# Reading a nanobody interface on a GntR family regulator

A single phenylalanine, set in a β-strand, is the only aromatic residue in this site on a GntR family transcriptional regulator. The rest is mostly aliphatic side chains and loop backbone, with a glutamate on a helix and another on a strand. Our binder is a 118-residue nanobody, numbered sequentially along its chain. Every structure and binding effect here comes from a model, and none is an experimental finding.

Target sequence: MNVALLSIQIDRGSGIPVYLQVEERIRMLVRQGALVPGAALPTVRELAVELGVNANTVSRVYRQLQSDGVLVLERGVGTFVALEGAGIGGAMPKRDFNLLSKKAKEFIHLAKEAGMGSTETSQFIETLWKEVDDVKR

Starting nanobody: QVQLQESGGGLVQPGGSLRLSCAASGSDFSRYNFGWYRQVPGKERELVATIITSGGTRFADSARGRFTISRGNAKNTVYLQMNNLKPEDTAVYYCWSNERLRIGGNTWGQGTQVTVSS

Computed backbone of the complex, before any changes:
């Protein structure tokens, strides 16, 4: 299978779940303008075949991206990149940040091993927040 | 790879109409989604309309109700009919396509100028 044609490359050895890799790559393509507003995505079945993954994996990705306002499903027609003003970056419900949660739990584990309580850990994060560059896009 | 060539731009008075054409060549027309985007100097390209392989269409709010998009499969051509044109519709209009099964690949035409002025 020639995955290079899809601009999505899955690293099965990375330890990151495939659905997160696909999800992140689609978000990146939208942010970069490679997936322009109004562009149609392949159907769930089509993309699953092209990537060599289970259709349920793609369905999960599309549902999450719709929930986040990145994609819009038009029943009977297809899935499209959301148009300008379609909730990107707005007051969204809390999203399921599976990768972010995994990394946060790893950090929390280390903090607990160092003897830090919840309050101390939160203050530490606040201090470091100012030192980390803003998200670039 | 598909090649896109726009035509039909020009100068028109407010309230007038124009029909843009985008001739596609060099590949199987039926495999591609198409669209029209426009750009005013100093601003980013913005969606006007798209039409997918099944014939489904989408429009930006600024175009809805005034513009229609269609595809003539026999002529390998995509059309944008623009009615009730306004000065704010002045822009370079670009034909766009992507292959239905290929995420992130874009093909753009060279653009055609539309100027709406009294």
């Amino acid at each position: 299978m020639n995955v290079a044609l899809l601009s999505i490359q899955i690293d099965r050895g990375s330890g990151i779940p495939v659905y997160l890799q696909v999800e992140e790559r689609i978000r990146m393509l939208v942010r970069q303008g490679a997936l322009v507003p109004g562009a149609a995505l392949p159907t769930v079945r089509e993309l699953a075949v092209e990537l060599g993954v289970n259709a349920n994996t793609v369905s999960r990705v599309y549902r999450q991206l719709q929930s986040d306002g990145v994609l819009v499903l038009e029943r009977g027609v297809g899935t499209f990149v959301a148009l300008e003003g379609a909730g990107i970056g707005g007051a969204m419900p809390k999203r399921d940040f599976n990768l972010l949660s995994k990394k946060a739990k790893e950090f929390i584990h280390l903090a607990k091993e160092a003897g830090m309580g919840s309050t101390e850990t939160s203050q530490f994060i606040e201090t470091l927040w100012k030192e980390v560059d803003d998200v670039k896009r | 790879q598909v090649q896109l060539q726009e035509s039909g731009g020009g100068l028109v008075q407010p309230g007038g109409s124009l029909r843009l054409s985008c001739a596609a060549s060099g590949s199987d027309f039926s495999r591609y989604n198409f669209g029209w985007y426009r750009q005013v100097p100093g601003k980013e390209r913005e969606l006007v309309a798209t039409i997918i392989t099944s014939g489904g269409t989408r429009f930006a709010d600024s175009a809805r109700g005034r513009f229609t998009i269609s595809r003539g499969n026999a002529k390998n051509t995509v059309y944008l009919q623009m009615n009730n044109l306004k000065p704010e519709d002045t822009a370079v209009y670009y034909c766009w396509s992507n292959e239905r099964l290929r995420i992130g690949g874009n093909t753009w035409g060279q653009g055609t100028q539309v100027t709406v002025s009294s």

At the start, the nanobody's CDR2 meets that phenylalanine, F80, through I52 and R58. Its framework Y37 and CDR3 W96 rest against the target's V36, while CDR3's I103 lies among target leucines and P42. Each variant is compared with the parent, the best design so far.

## R58→L

What happens when a CDR2 arginine becomes leucine?

Prediction: the edit is strongly favored by the calculation, and this variant becomes the parent. R58 lay against the target's E74 and F80, forming a salt bridge with E74. Leucine keeps both neighbors without the bridge. The pose shifts, and the nanobody's T50 gains a hydrogen bond to the target's G38 backbone. A compact nonpolar group probably suits the phenyl ring better than a long, charged one.

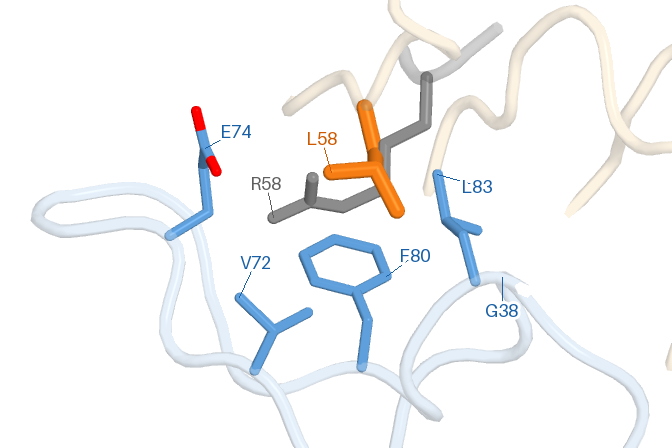
R58→L near target G38, E74 and F80, with the old side chain gray, the new one orange and target residues blue. Only one of the repeated predictions is pictured each time, with dashes for its possible hydrogen bonds; some don't hold up in repeat predictions, and the text doesn't count them.

## G105→I/N106→Q

How does CDR3 respond to larger side chains at these neighboring positions?

Prediction: the pair is predicted to be helpful and is carried forward. Glycine had no steady contact, whereas I105 grazes the target's V3 and S7. Glutamine moves the hydrogen bond at 106 from the target's A34 backbone to G33, while leaning on A34. The nanobody's N98 also gains a bond to the target's A40 backbone, and I103 reaches target I8. Neither edit can claim the credit alone.

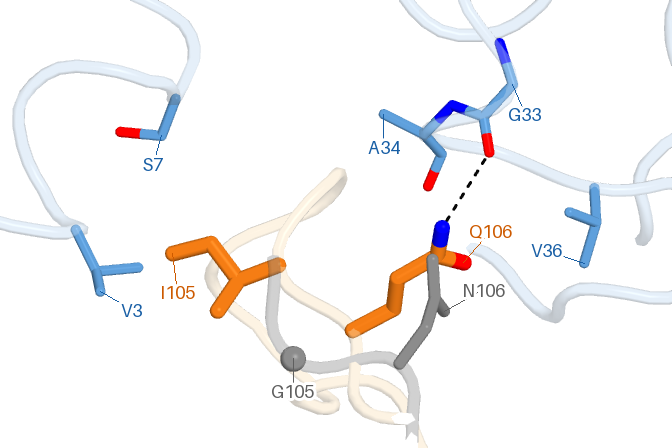
G105→I/N106→Q beside target V3, S7, G33 and A34.

## I103→Y

What does an aromatic ring do at this CDR3 position?

Prediction: tyrosine is predicted to be very harmful, so the parent stands. Isoleucine nestled among the target's I8, I26, L29 and P42. Tyrosine keeps only P42, meeting target L35 and L47 instead, and the nanobody's N98 loses its bond to A40. A broad ring with a polar tip seems a poor match for this aliphatic patch.

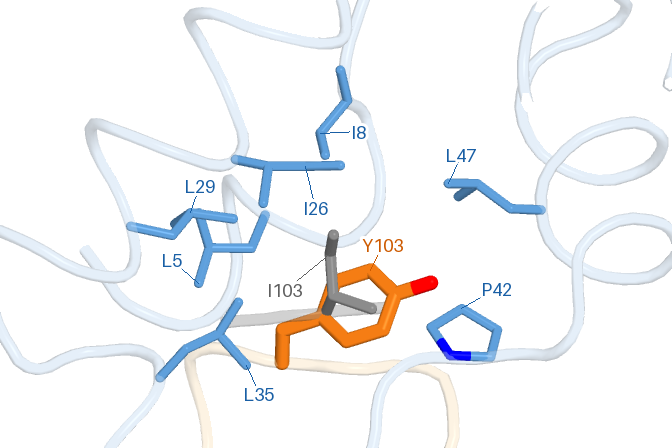
I103→Y among target I8, I26, L29, L35, P42 and L47.

## T57→A/E99→D/I105→G/Q106→N

Suppose 57 and 99 shrink while 105 and 106 revert. What follows?

Prediction: the calculation strongly disfavors the set, and it is dropped. A57 only brushes the target, much as threonine did, and neither acid at 99 holds a contact. G105 loses touch with target V3 and S7, N106 bonds to A34 again, and N98 releases A40. Undoing the earlier gain is a plausible cause.

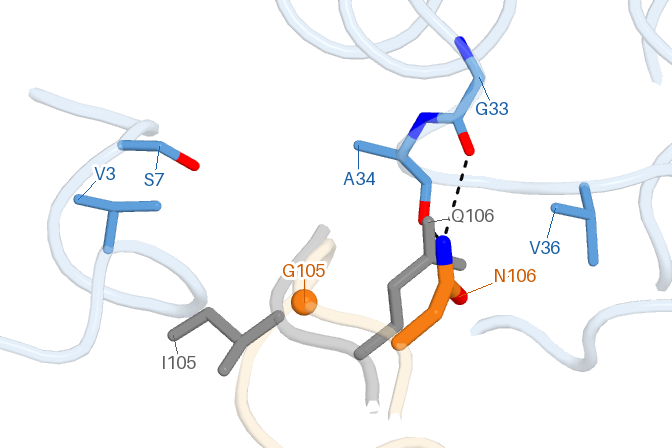
I105→G/Q106→N near target V3, S7, G33 and A34.

## N98→F/I103→L

How do phenylalanine and leucine fare together in CDR3?

Prediction: they are predicted to do great harm, and neither is kept. F98 covers the target's A39 and A40, but its side chain cannot replace asparagine's hydrogen bond. L103 touches target L35 and P42, giving up I8, I26 and L29. Leucine is isoleucine's isomer, so branching may matter, though the edit at 98 confounds the comparison.

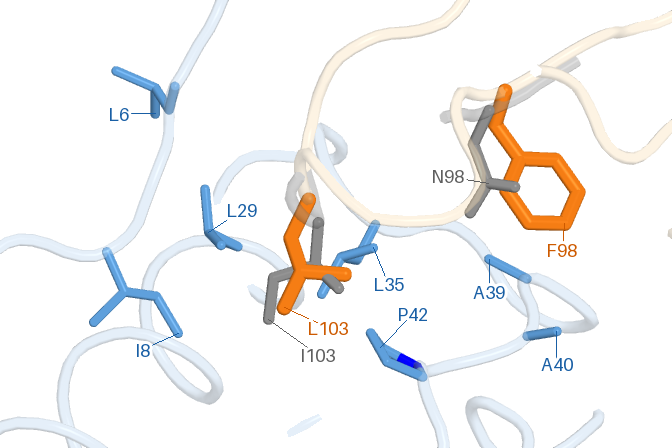
N98→F/I103→L with target I8, L29, L35, A39, A40 and P42.

## T50→I/N98→Y

What comes of replacing two small polar residues with bulkier ones?

Prediction: this variant is heavily disfavored, leaving the parent in place. T50 in CDR2 and N98 in CDR3 bonded to the target's backbone at G38 and A40. The model cannot place the variant reliably, so disruption of those bonds is only an inference.

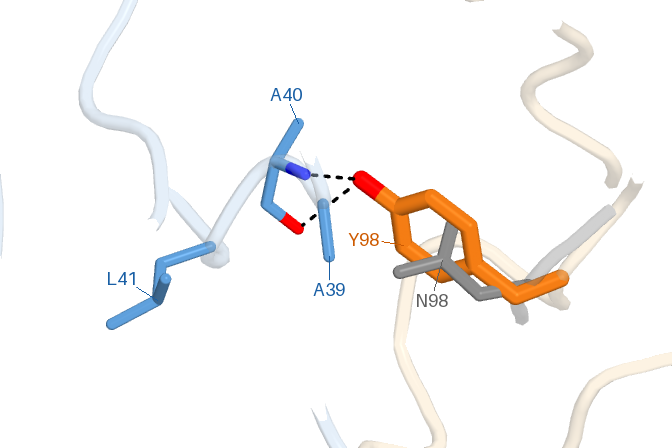
N98→Y beside target A39, A40 and L41.

## T50→F/F59→R/L101→E/G104→D

How are a new ring and three new charges received?

Prediction: the combination is predicted to be very harmful and is set aside. No trustworthy pose emerges. In the parent, T50 bonded to target G38, F59 skimmed L83, L101 lay against E46, and G104 brushed L29, A34 and L35. Placing acids beside a glutamate and a nonpolar patch could be costly.

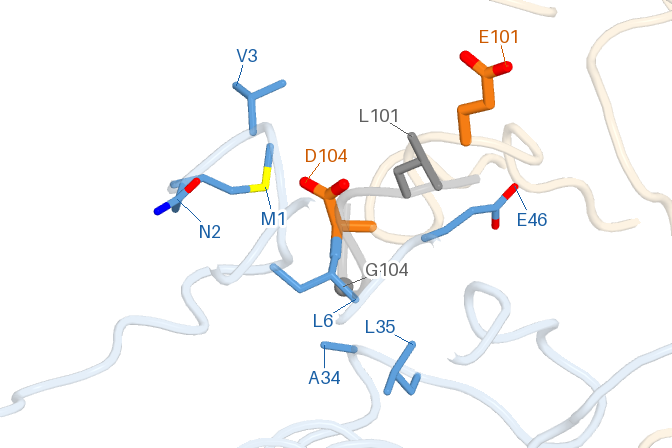
L101→E/G104→D near target L6, A34, L35 and E46.

## I52→S/N98→H/I105→G/Q106→I

What if two isoleucines shrink and two amides are replaced?

Prediction: the calculation disfavors this by a wide margin, and the parent stays. I52 covered the target's V77 and F80, I105 made light contact, and N98 and Q106 bonded to target backbone. The new arrangement is too uncertain to say which loss matters.

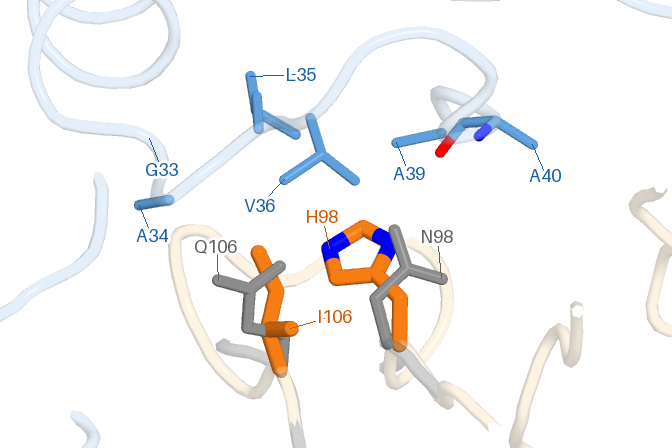
N98→H/Q106→I laid onto the parent's pose, near target G33, A34, A39 and A40.

## I52→W/N98→R

And if positions 52 and 98 both grow?

Prediction: great harm is predicted, and the edits are discarded. Again the model finds no convincing placement. Tryptophan may crowd the target's V77 and F80, and arginine may be too long for asparagine's backbone bond to A40.

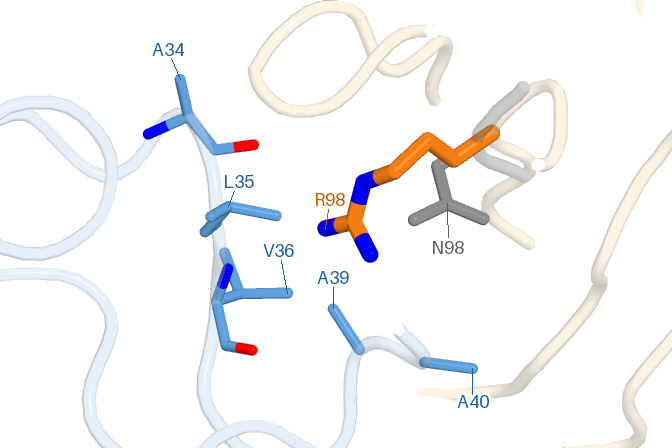
N98→R laid onto the parent's pose, near target V36, A39 and A40.

## E99→D/L101→S/I105→G/Q106→S

What does trimming four CDR3 side chains do?

Prediction: the trimmed loop is strongly disfavored and is not retained. Position 99 still has no steady partner. S101 leaves the target's E46 and merely grazes E50, G105 only skims V3, and S106 loses glutamine's hold on G33 and A34. The shorter side chains apparently cannot reach as well.

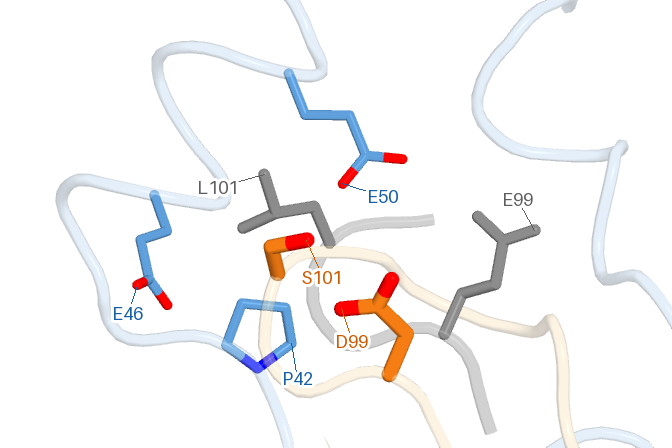
E99→D/L101→S near target P42, E46 and E50.

## L58→I/F59→I/L101→V/G104→T

How do four β-branched residues change things?

Prediction: together they are predicted to be harmful, so the parent holds. I58 keeps the target's E74 and F80, I59 loses a faint contact with L83, and V101 adds E50 to E46. T104 bonds to target L6's backbone and touches L29. Meanwhile N98 loses A40, and I103 loses I8 and L29, which may outweigh the gains.

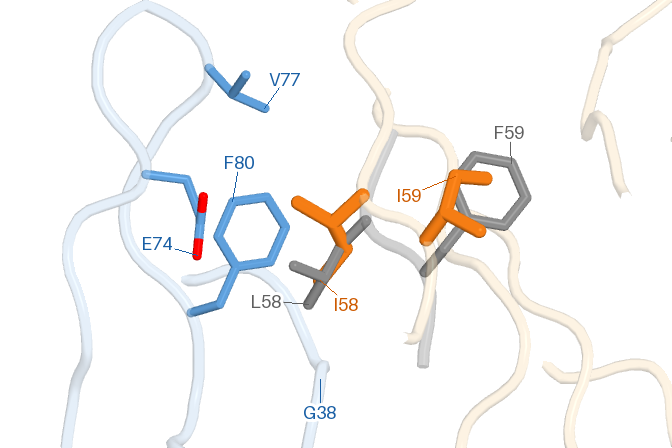
L58→I/F59→I beside target E74, V77 and F80.

## L58→Q/R100→L/L101→T/G104→T

What happens when polar and nonpolar character is reshuffled across CDR2 and CDR3?

Prediction: the result is strongly disfavored by the calculation and goes no further. The edits remove the leucines beside the target's F80 and E46, along with R100's salt bridge to E46. Without a dependable pose, the blame cannot be divided.

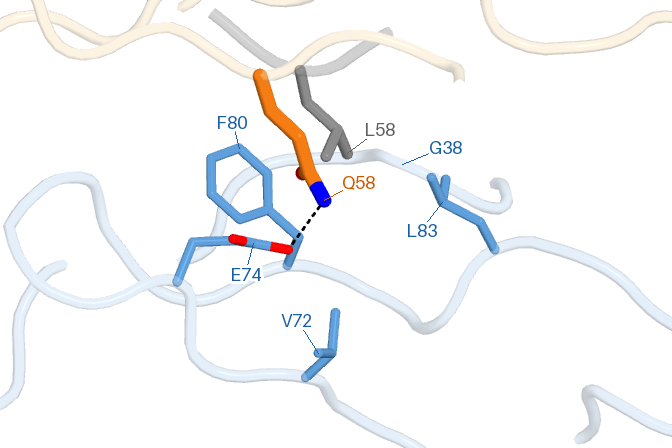
L58→Q near target G38, E74 and F80.

## T57→A/N98→Q/E99→D/G104→I

What if 57 and 99 shrink while 98 and 104 grow?

Prediction: this set is predicted to be helpful, giving us a new parent. Q98 retains the backbone bond to the target's A40 and now also rests against it. I104 presses against target S7 and L29, where glycine offered only faint contact. A57 and D99 still touch little or nothing.

The pose shifts. The nanobody's I103 trades target I8 and L29 for L6 and L41 and forms a backbone-to-backbone hydrogen bond with L5, while L101 leaves target E46. Positions 98 and 104 are the likelier contributors, though neither is isolated.

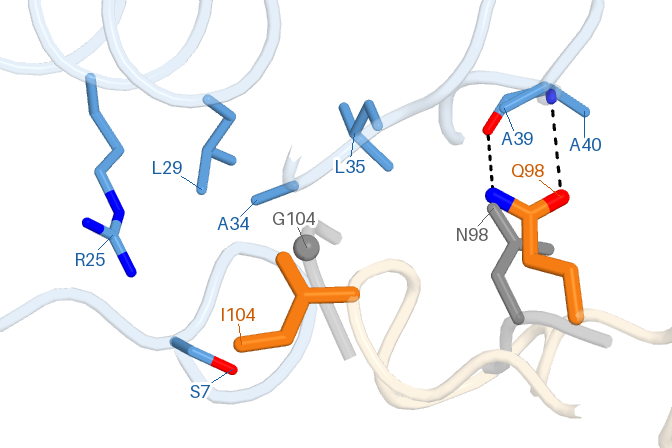
N98→Q/G104→I with target S7, L29, A34, L35, A39 and A40.

## L58→S

How does a small hydroxyl compare with leucine in CDR2?

Prediction: serine is disfavored, and leucine remains. S58 hydrogen-bonds to the target's E74 and still touches F80, but the nanobody's T50 loses its contact with that ring. As with arginine, a polar link to E74 seems worth less than leucine's nonpolar cover.

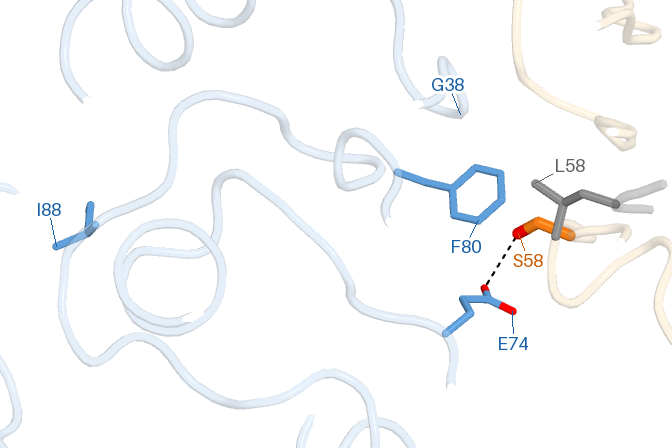
L58→S beside target G38, E74 and F80.

## I52→F

What does a ring in CDR2 make of the target's own ring?

Prediction: the edit is predicted to be harmful and is left behind. Isoleucine touched the target's V77 and F80, whereas phenylalanine touches V77 and A40. The nanobody's T50 loses both F80 and its bond to G38. The extra bulk appears to unsettle its neighbors.

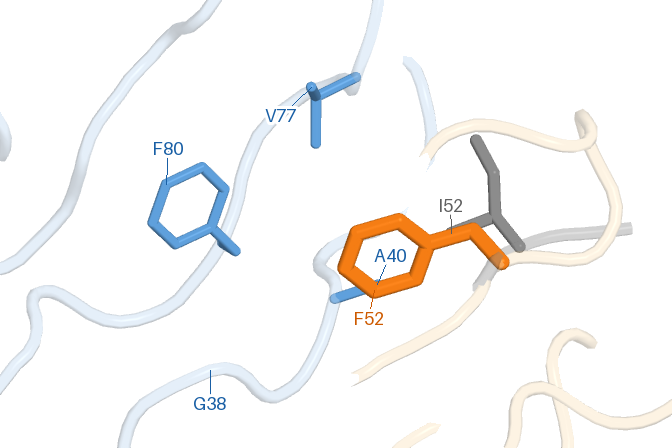
I52→F among target G38, A40, V77 and F80.

## I104→P

What is the effect of proline within CDR3?

Prediction: the calculation disfavors it, so isoleucine stays. P104 keeps the target's L29 and exchanges S7 for L6. The nanobody's Q106, which in this parent bonds to the target's A34 backbone, loses that bond. Proline's constrained backbone may be redirecting the loop.

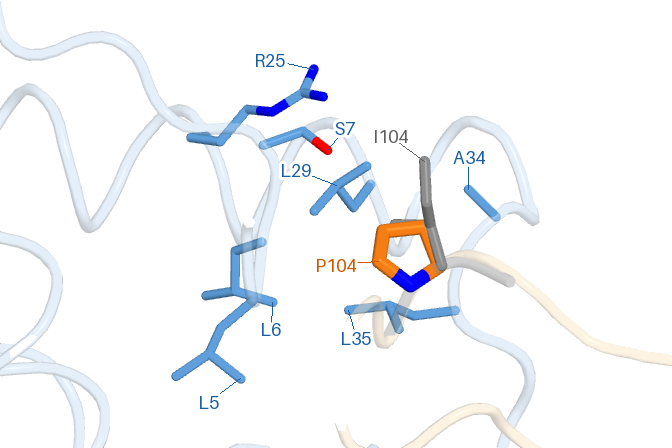
I104→P near target L6, S7, L29 and A34.

## Q98→N/Q106→N

How much does one methylene in each of two amides matter?

Prediction: the shorter pair is predicted to be very harmful, and both glutamines stay. N106 still bonds to the target's A34, but N98 loses A40 and only brushes A39. The nanobody's T50 also leaves target F80, and I104 leaves S7. Asparagine reached A40 in an earlier parent, so the length needed probably depends on the pose.

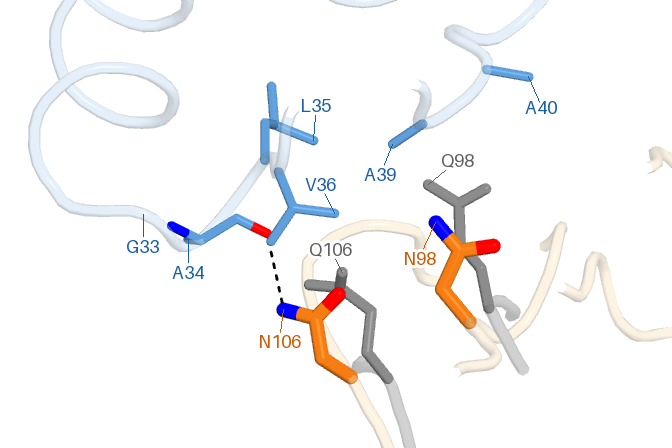
Q98→N/Q106→N near target A34, A39 and A40.

## Q106→L

What if this CDR3 amide becomes a hydrocarbon of similar size?

Prediction: leucine is disfavored, and the parent is unchanged. L106 lies against the target's V36 but gives up the bond to A34's backbone, and the nanobody's I103 loses target L6. Added contacts at 98 and 104 apparently fail to compensate.

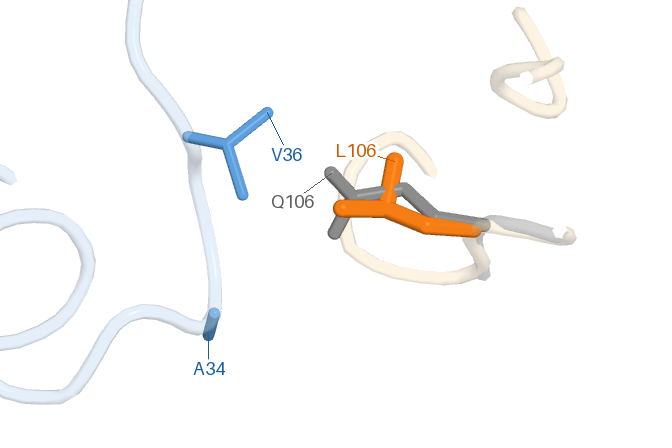
Q106→L with the parent laid onto the variant's pose, beside target A34 and V36.

## What the target asks of a binder

The best design carries T57→A/R58→L/N98→Q/E99→D/G104→I/G105→I/N106→Q. The calculation strongly favors it over the start and models its interface with confidence.

Final nanobody: QVQLQESGGGLVQPGGSLRLSCAASGSDFSRYNFGWYRQVPGKERELVATIITSGGALFADSARGRFTISRGNAKNTVYLQMNNLKPEDTAVYYCWSQDRLRIIIQTWGQGTQVTVSS

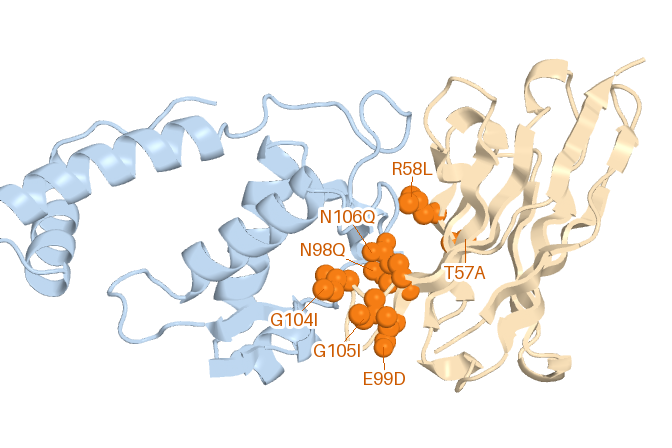
The whole final complex, with the target pale blue, the nanobody pale orange and side chains that differ from the start as orange spheres.

The predictions favor aliphatic side chains on two patches. The nanobody's I52 and L58 cover the target's F80, while I103 and I104 fill the surface around target L6, L29, L35 and P42.

Along the target's loop, they favor neutral polar partners for the backbone: T50 for G38, Q98 for A40 and Q106 for A34. The nanobody's Y37 and W96 flank target V36, and R64 and R100 pair with target E74 and E46, though none of these four is tested alone.

The calculation argues against aromatic rings at 52 or 103, arginine or serine at 58, proline at 104, leucine at 106, and shortening both glutamines. Every variant with a ring or arginine at 98 is also disfavored, always alongside other edits.